The target is Immunity protein 50 of a polymorphic toxin system from Granulicella aggregans, or possibly one domain of it: MQVLDIQGYSYEPSEGLLRTLNRSLVTSGGWVIDRRPISSTNYEFTLEIELRFVLDLYAGVIASGVELTRANHLAFTDLCTCRLHLKGSSELRQIIGIRLEVCFLSQQGSNALLHPGYSVA

The starting binder is a nanobody: QVQLVEYGGGSVQAGGYLRLSCVASGSTSDIELMGWYRQAPGKERELVASILRGGRTSYADSVKGRFTISRDNAKNTVYLQMNSLKPEDTAVYYCAAEGVSPDESLYWGQGTQVTVSS

Co-folded model of the target and the binder:
């Protein structure tokens, strides 16, 4: 299974953004296999989704307020471009994995991620 | 808190058919995505089919054209019609359900065995 590693960041409080982001991932047809804080400032989602829904997923991640690095914008757009070249092929129905890491740059977000309410997935 | 119970597993000959069902109970109003994973002995669990509340479906390539997922939102039930079964479809099938809230996003059933004999 192909796995895409994505890193992004946000200046918004983590609780609200994580709720909005999770909703966007699920409504795009993503199966969120794991969600956990990985540091005081970073949170990671691991999900599976059908390749042909990746454009919807990308739009949802951006709409949730996550800002992506330039490299990760290119990774998503490259994958979306490959999807267009594969139109009509069985490869469009492959399941891909995505690891999405979000760095919260606000002081409020960083404290919330390591609090007991976030330490158990 | 959501509980998922699978029904309909069993043994069939190759070329046969089975219909699985999964009933969700508890706090189901948040559930958006329902579907089926499977795990064969010695293999990793893999996604088989998914269906959103609005009806959009997704299938693994290995089952497309043979399996059909459907959903009755009023009964909180998802179904998997499995036609033209092959020995390679032998696995434990797990119902899965996912809510939009990060607190209760992914639930699993206990699994039901499907065995396809050649």

The target's site combines helical residues, including Asn22, Val26, Phe53 and Asp56, with strand residues, including Trp31, Ile33, Arg35 and Glu50, and a loop at Gly29 and Gly30. All three nanobody CDRs and some framework residues face it. Numbering runs sequentially along each chain, not by an antibody scheme, and every change is to the binder. Nothing here is measured: structures and effects on binding are all model predictions.

## Step 1: position 33

Changing leucine 33 to valine is predicted to be very harmful. In CDR1, Leu33 rests against the target's Gly29 and Trp31, while the variant has no reliable placement. The shorter valine may fail to reach that surface.

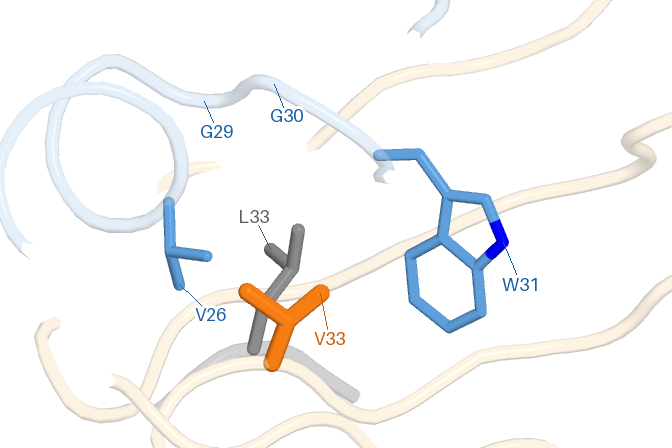
Leucine 33 to valine near the target's Gly29 and Trp31, with the old side chain gray, the new one orange and target residues blue. Each close-up shows one of several predicted models, with close polar atoms joined by dashes; the text counts only contacts that most of the models share.

## Step 2: positions 56 and 106

With arginine 56 to threonine and leucine 106 to tyrosine, the design comes out far behind in the prediction. Arg56 in CDR2 forms a salt bridge with the target's Asp56 and lies against Phe53; Leu106 in CDR3 meets the target's Trp31 and Ile33. The variant docks uncertainly, perhaps through lost charge, added bulk or both.

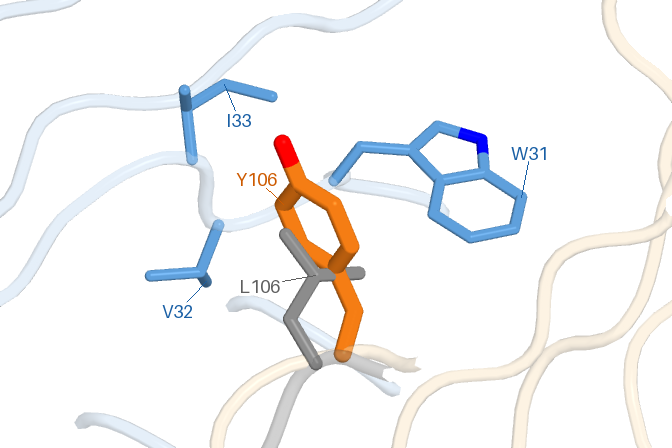
Leucine 106 to tyrosine beside the target's Trp31 and Ile33.

## Step 3: positions 101 and 105

Together, serine 101 to aspartate and serine 105 to asparagine are predicted to be helpful, and this design becomes the current lead. Before and after, these CDR3 positions only graze the target, 101 at Asn22 and 105 at Arg35. Aspartate might suit the arginine-rich surroundings, but the contacts do not explain the gain.

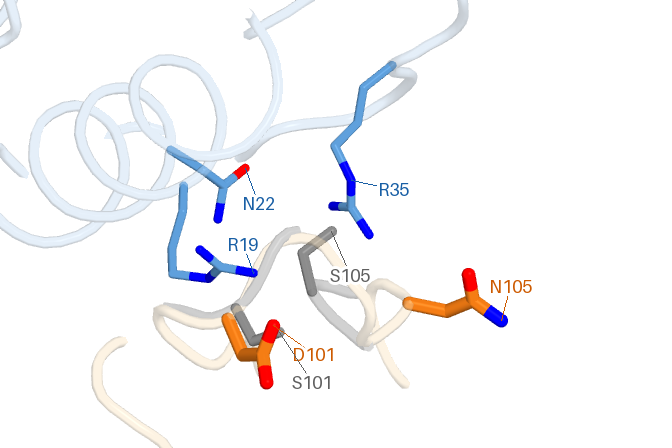
Serine 101 to aspartate and serine 105 to asparagine near the target's Arg19, Asn22 and Arg35.

## Step 4: positions 50 and 58

Serine 50 to histidine plus serine 58 to glycine gives what is expected to be a much weaker binder than the current lead. In CDR2, His50 keeps serine's hydrogen bond to the target's Trp31 and adds one to Glu50. Gly58, however, largely gives up contact with the target's Glu50 and Phe53, and the binder's Leu52 leaves the target's Thr27. The larger histidine may displace the loop, though neither change is isolated.

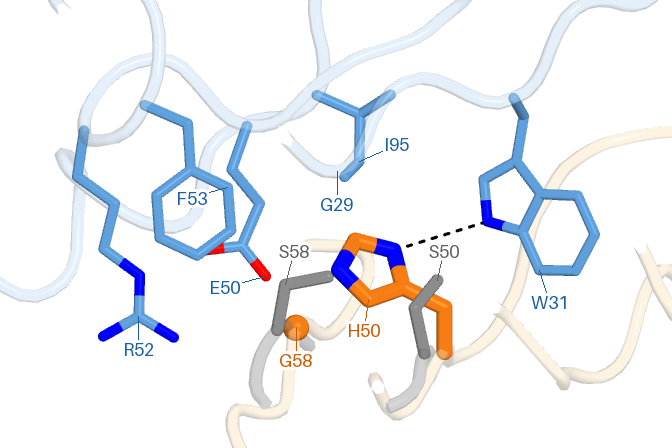
Serine 50 to histidine and serine 58 to glycine by the target's Trp31, Glu50 and Phe53.

## Step 5: positions 98 and 100

The prediction puts glutamate 98 to tryptophan with valine 100 to arginine far behind. In CDR3, Glu98 lies against the target's Val26, Trp31 and Val32 and hydrogen-bonds to Val32's backbone, while Val100 sits on the target's Arg23 and Val26. No dependable complex emerges. Tryptophan may be too large, and arginine may repel Arg23.

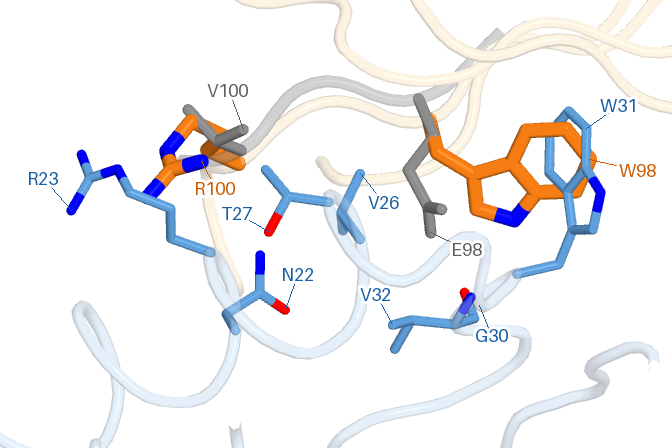
Glutamate 98 to tryptophan and valine 100 to arginine, overlaid on the earlier pose, near the target's Arg23, Val26 and Trp31.

## Step 6: positions 58 and 98

A weaker binder is expected from serine 58 to valine with glutamate 98 to asparagine. Val58 still meets the target's Glu50 and Phe53, and Asn98 keeps glutamate's partners, including the Val32 backbone bond. These similar contacts leave the decline unexplained.

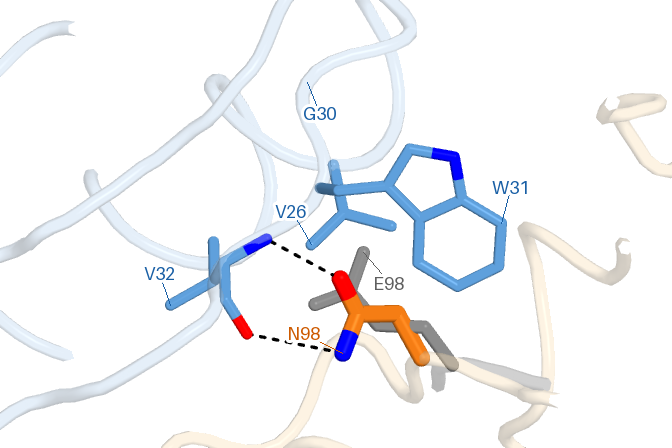
Glutamate 98 to asparagine among the target's Val26, Trp31 and Val32.

## Step 7: position 106

Leucine 106 to phenylalanine is predicted to be harmful. The ring still touches the target's Trp31 and Ile33, but the binder's framework Tyr37 loses its hydrogen bond to the target's Glu48. Extra bulk may nudge the two surfaces out of alignment.

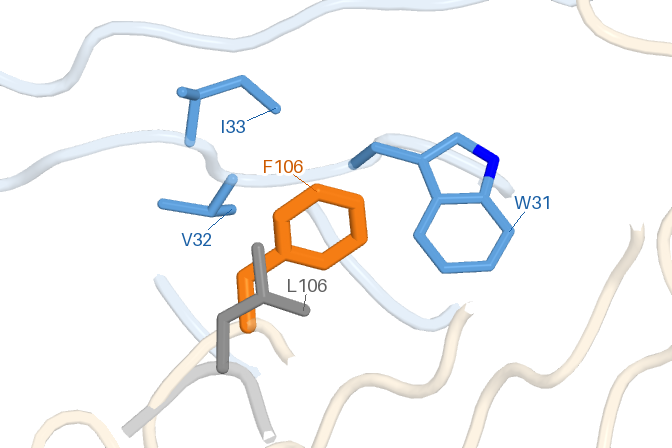
Leucine 106 to phenylalanine beside the target's Trp31 and Ile33.

## Step 8: positions 59 and 100

Combining tyrosine 59 to aspartate with valine 100 to arginine leaves the design far behind in the prediction, without a trustworthy docking. Tyr59 in CDR2 only brushes the target's Glu50, Arg93 and Ile95, whereas Val100 sits against Arg23 and Val26. Arg100 recurs from step 5, making it a suspect, but aspartate near the target's Glu50 could also be costly.

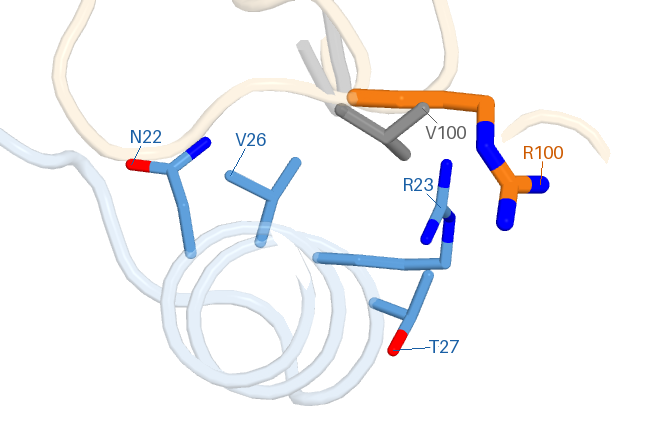
Valine 100 to arginine, overlaid on the earlier pose, near the target's Arg23 and Val26.

## Step 9: positions 52 and 98

Leucine 52 to asparagine with glutamate 98 to tryptophan is expected to make a much weaker binder. In the current lead, CDR2's Leu52 covers the target's Thr27 and Gly29. The variant's position is uncertain, and either losing that nonpolar cover or crowding the target's Trp31 could be responsible.

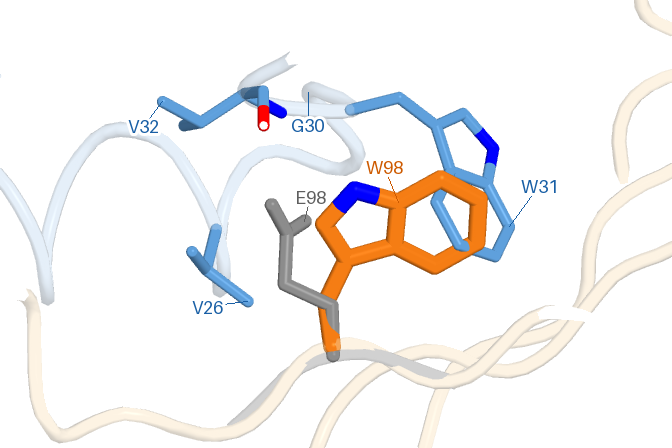
Glutamate 98 to tryptophan, overlaid on the earlier pose, near the target's Val26 and Trp31.

## Step 10: position 98

Glutamate 98 to glutamine comes out far ahead in the prediction and joins the current lead. Gln98 keeps the contacts with the target's Val26, Trp31 and Val32, including the backbone bond, although the binder's Ser50 loses its bond to Trp31. Glutamine probably avoids burying a charge in this nonpolar patch while preserving a reach that the asparagine of step 6 lacks.

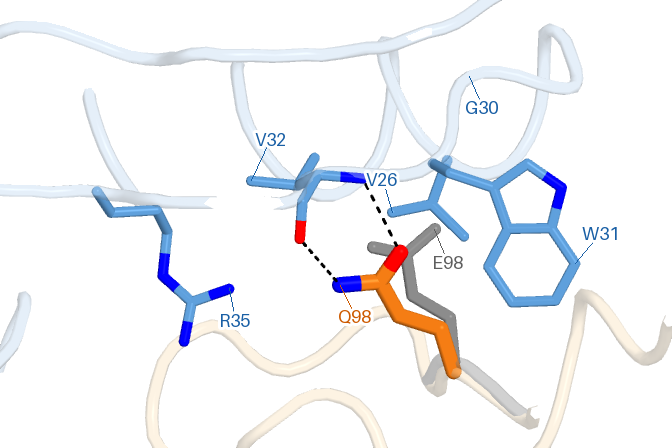
Glutamate 98 to glutamine among the target's Val26, Trp31 and Val32.

## Step 11: position 106

Leucine 106 to valine is predicted to be harmless but no improvement, so leucine stays. Valine keeps the target's Trp31 and loses Ile33, while the binder's Asn105 gains a hydrogen bond to the target's Arg35. The two effects may cancel.

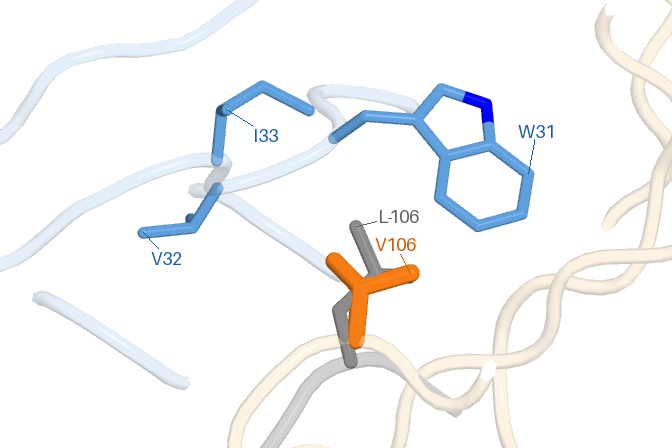
Leucine 106 to valine beside the target's Trp31 and Ile33.

## Step 12: positions 56 and 58

With arginine 56 to alanine and serine 58 to alanine, the design falls behind in the prediction. Ala56 gives up the target's Phe53, the salt bridge to Asp56 and a bond to the Ser28 backbone. Hydrogen bonds to the target's Glu50 also vanish, from position 58 and from the backbone of the binder's Tyr59. These losses plausibly loosen CDR2's grip.

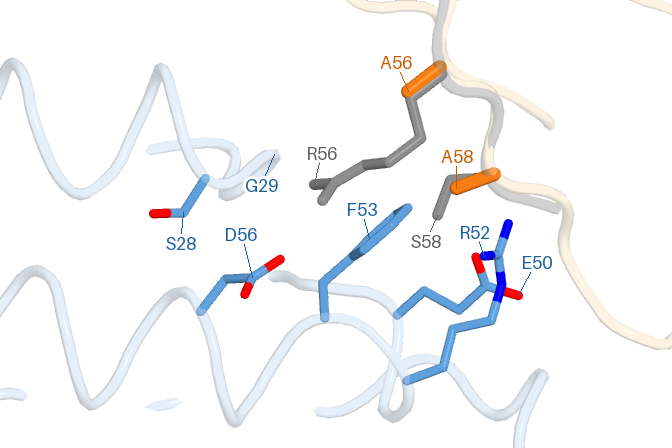
Arginine 56 and serine 58 to alanine near the target's Glu50, Phe53 and Asp56.

## Step 13: positions 58 and 106

Serine 58 to glycine with leucine 106 to isoleucine is expected to give a stronger binder, and both changes enter the current lead. Ile106 keeps the target's Trp31 and Ile33, while Gly58 drops the hydrogen bond to Glu50. The binder's Leu33 now reaches the target's Gly30, Ser50 regains its bond to Trp31, and Arg56 swaps the target's Ser28 backbone for that of Arg52. The interface seems to resettle, with neither change deserving sole credit. Glycine's acceptance here points toward histidine as the problem in step 4.

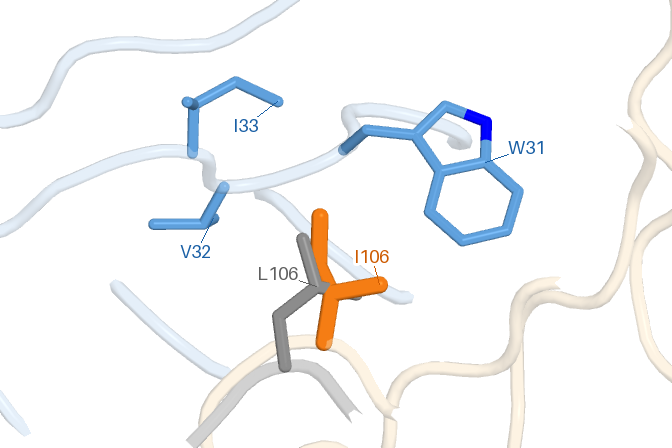
Leucine 106 to isoleucine beside the target's Trp31 and Ile33.

## Step 14: positions 98 and 102

Glutamine 98 to leucine with proline 102 to isoleucine comes out level in the prediction and is not kept. Leu98 retains the nonpolar contacts but cannot bond to the target's Val32 backbone. In CDR3, Ile102 keeps proline's contacts and adds packing with the target's Leu18 and Arg35, which may offset the lost bond.

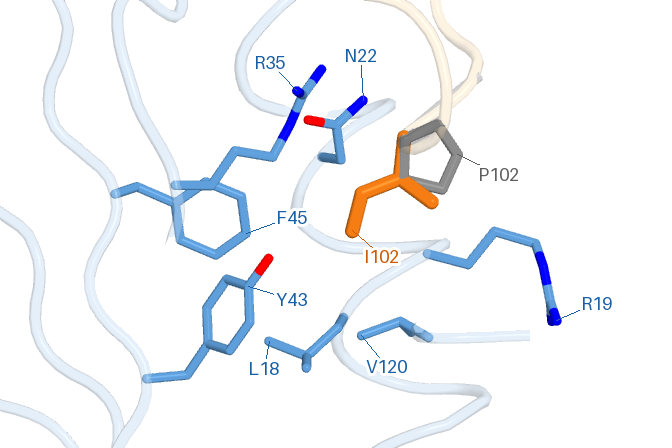
Proline 102 to isoleucine near the target's Leu18, Arg19, Asn22 and Arg35.

## Step 15: position 33

For leucine 33 to tryptophan, the predicted effect is very harmful. Leu33 fits against the target's Gly29, Gly30 and Trp31, whereas the variant cannot be placed with confidence. Since the smaller valine also fares badly, this spot seems to demand a particular size and shape.

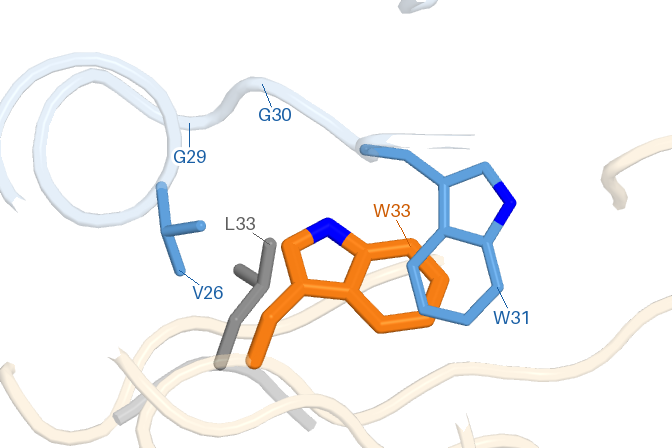
Leucine 33 to tryptophan by the target's Gly29, Gly30 and Trp31.

## Step 16: positions 33 and 52

A much weaker binder is expected from leucine 33 to tyrosine with leucine 52 to glutamine. The two leucines cover the target from Ser28 to Trp31, and without them no convincing complex forms. A bulky ring, a polar replacement or both may spoil the fit.

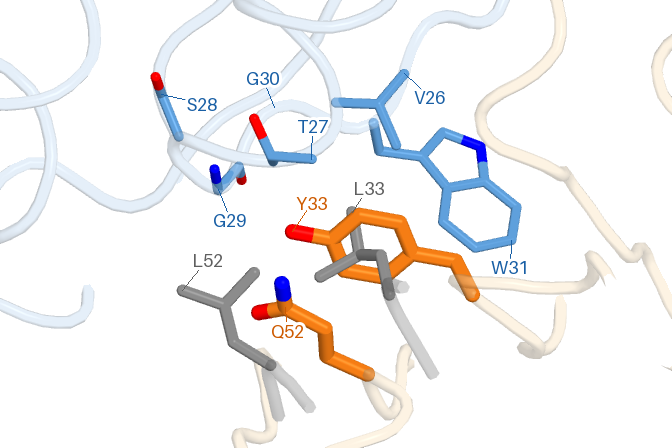
Leucine 33 to tyrosine and leucine 52 to glutamine along the target's Ser28 to Trp31.

## What the predictions favor

The best design, from step 13, carries Gly58, Gln98, Asp101, Asn105 and Ile106. It comes out far ahead of the start in the prediction, with a confidently modelled interface.

Its sequence is: QVQLVEYGGGSVQAGGYLRLSCVASGSTSDIELMGWYRQAPGKERELVASILRGGRTGYADSVKGRFTISRDNAKNTVYLQMNSLKPEDTAVYYCAAQGVDPDENIYWGQGTQVTVSS

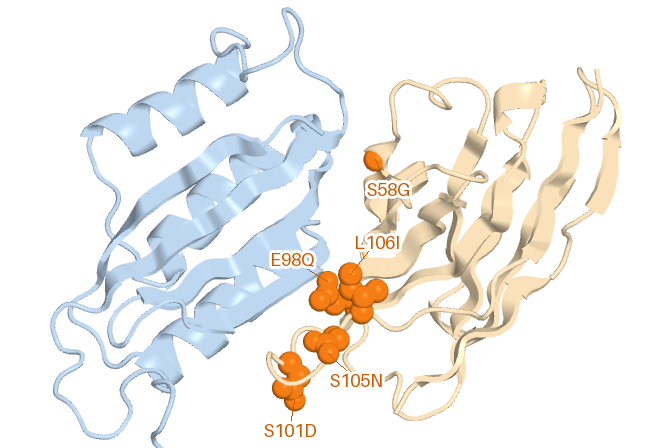
The final complex, with the target pale blue, the binder pale orange and side chains that differ from the start as orange spheres.

The interface centers on the target's Trp31, surrounded by the binder's Leu33, Tyr37, Leu47, Ser50, Ala96, Gln98 and Ile106. The predictions favor leucine at 33, a medium-sized aliphatic side chain at 106 and, most clearly, an uncharged glutamine at 98 that reaches the target's Val32 backbone.

Changes made only in pairs give softer guidance. They favor keeping Ser50 small, Leu52 and Val100 nonpolar, and Arg56 opposite the target's Asp56, and they support Gly58, Asp101 and Asn105. Avoid aromatic rings at 33, 98 and 106, valine at 33, and probably arginine at 100 beside the target's Arg23.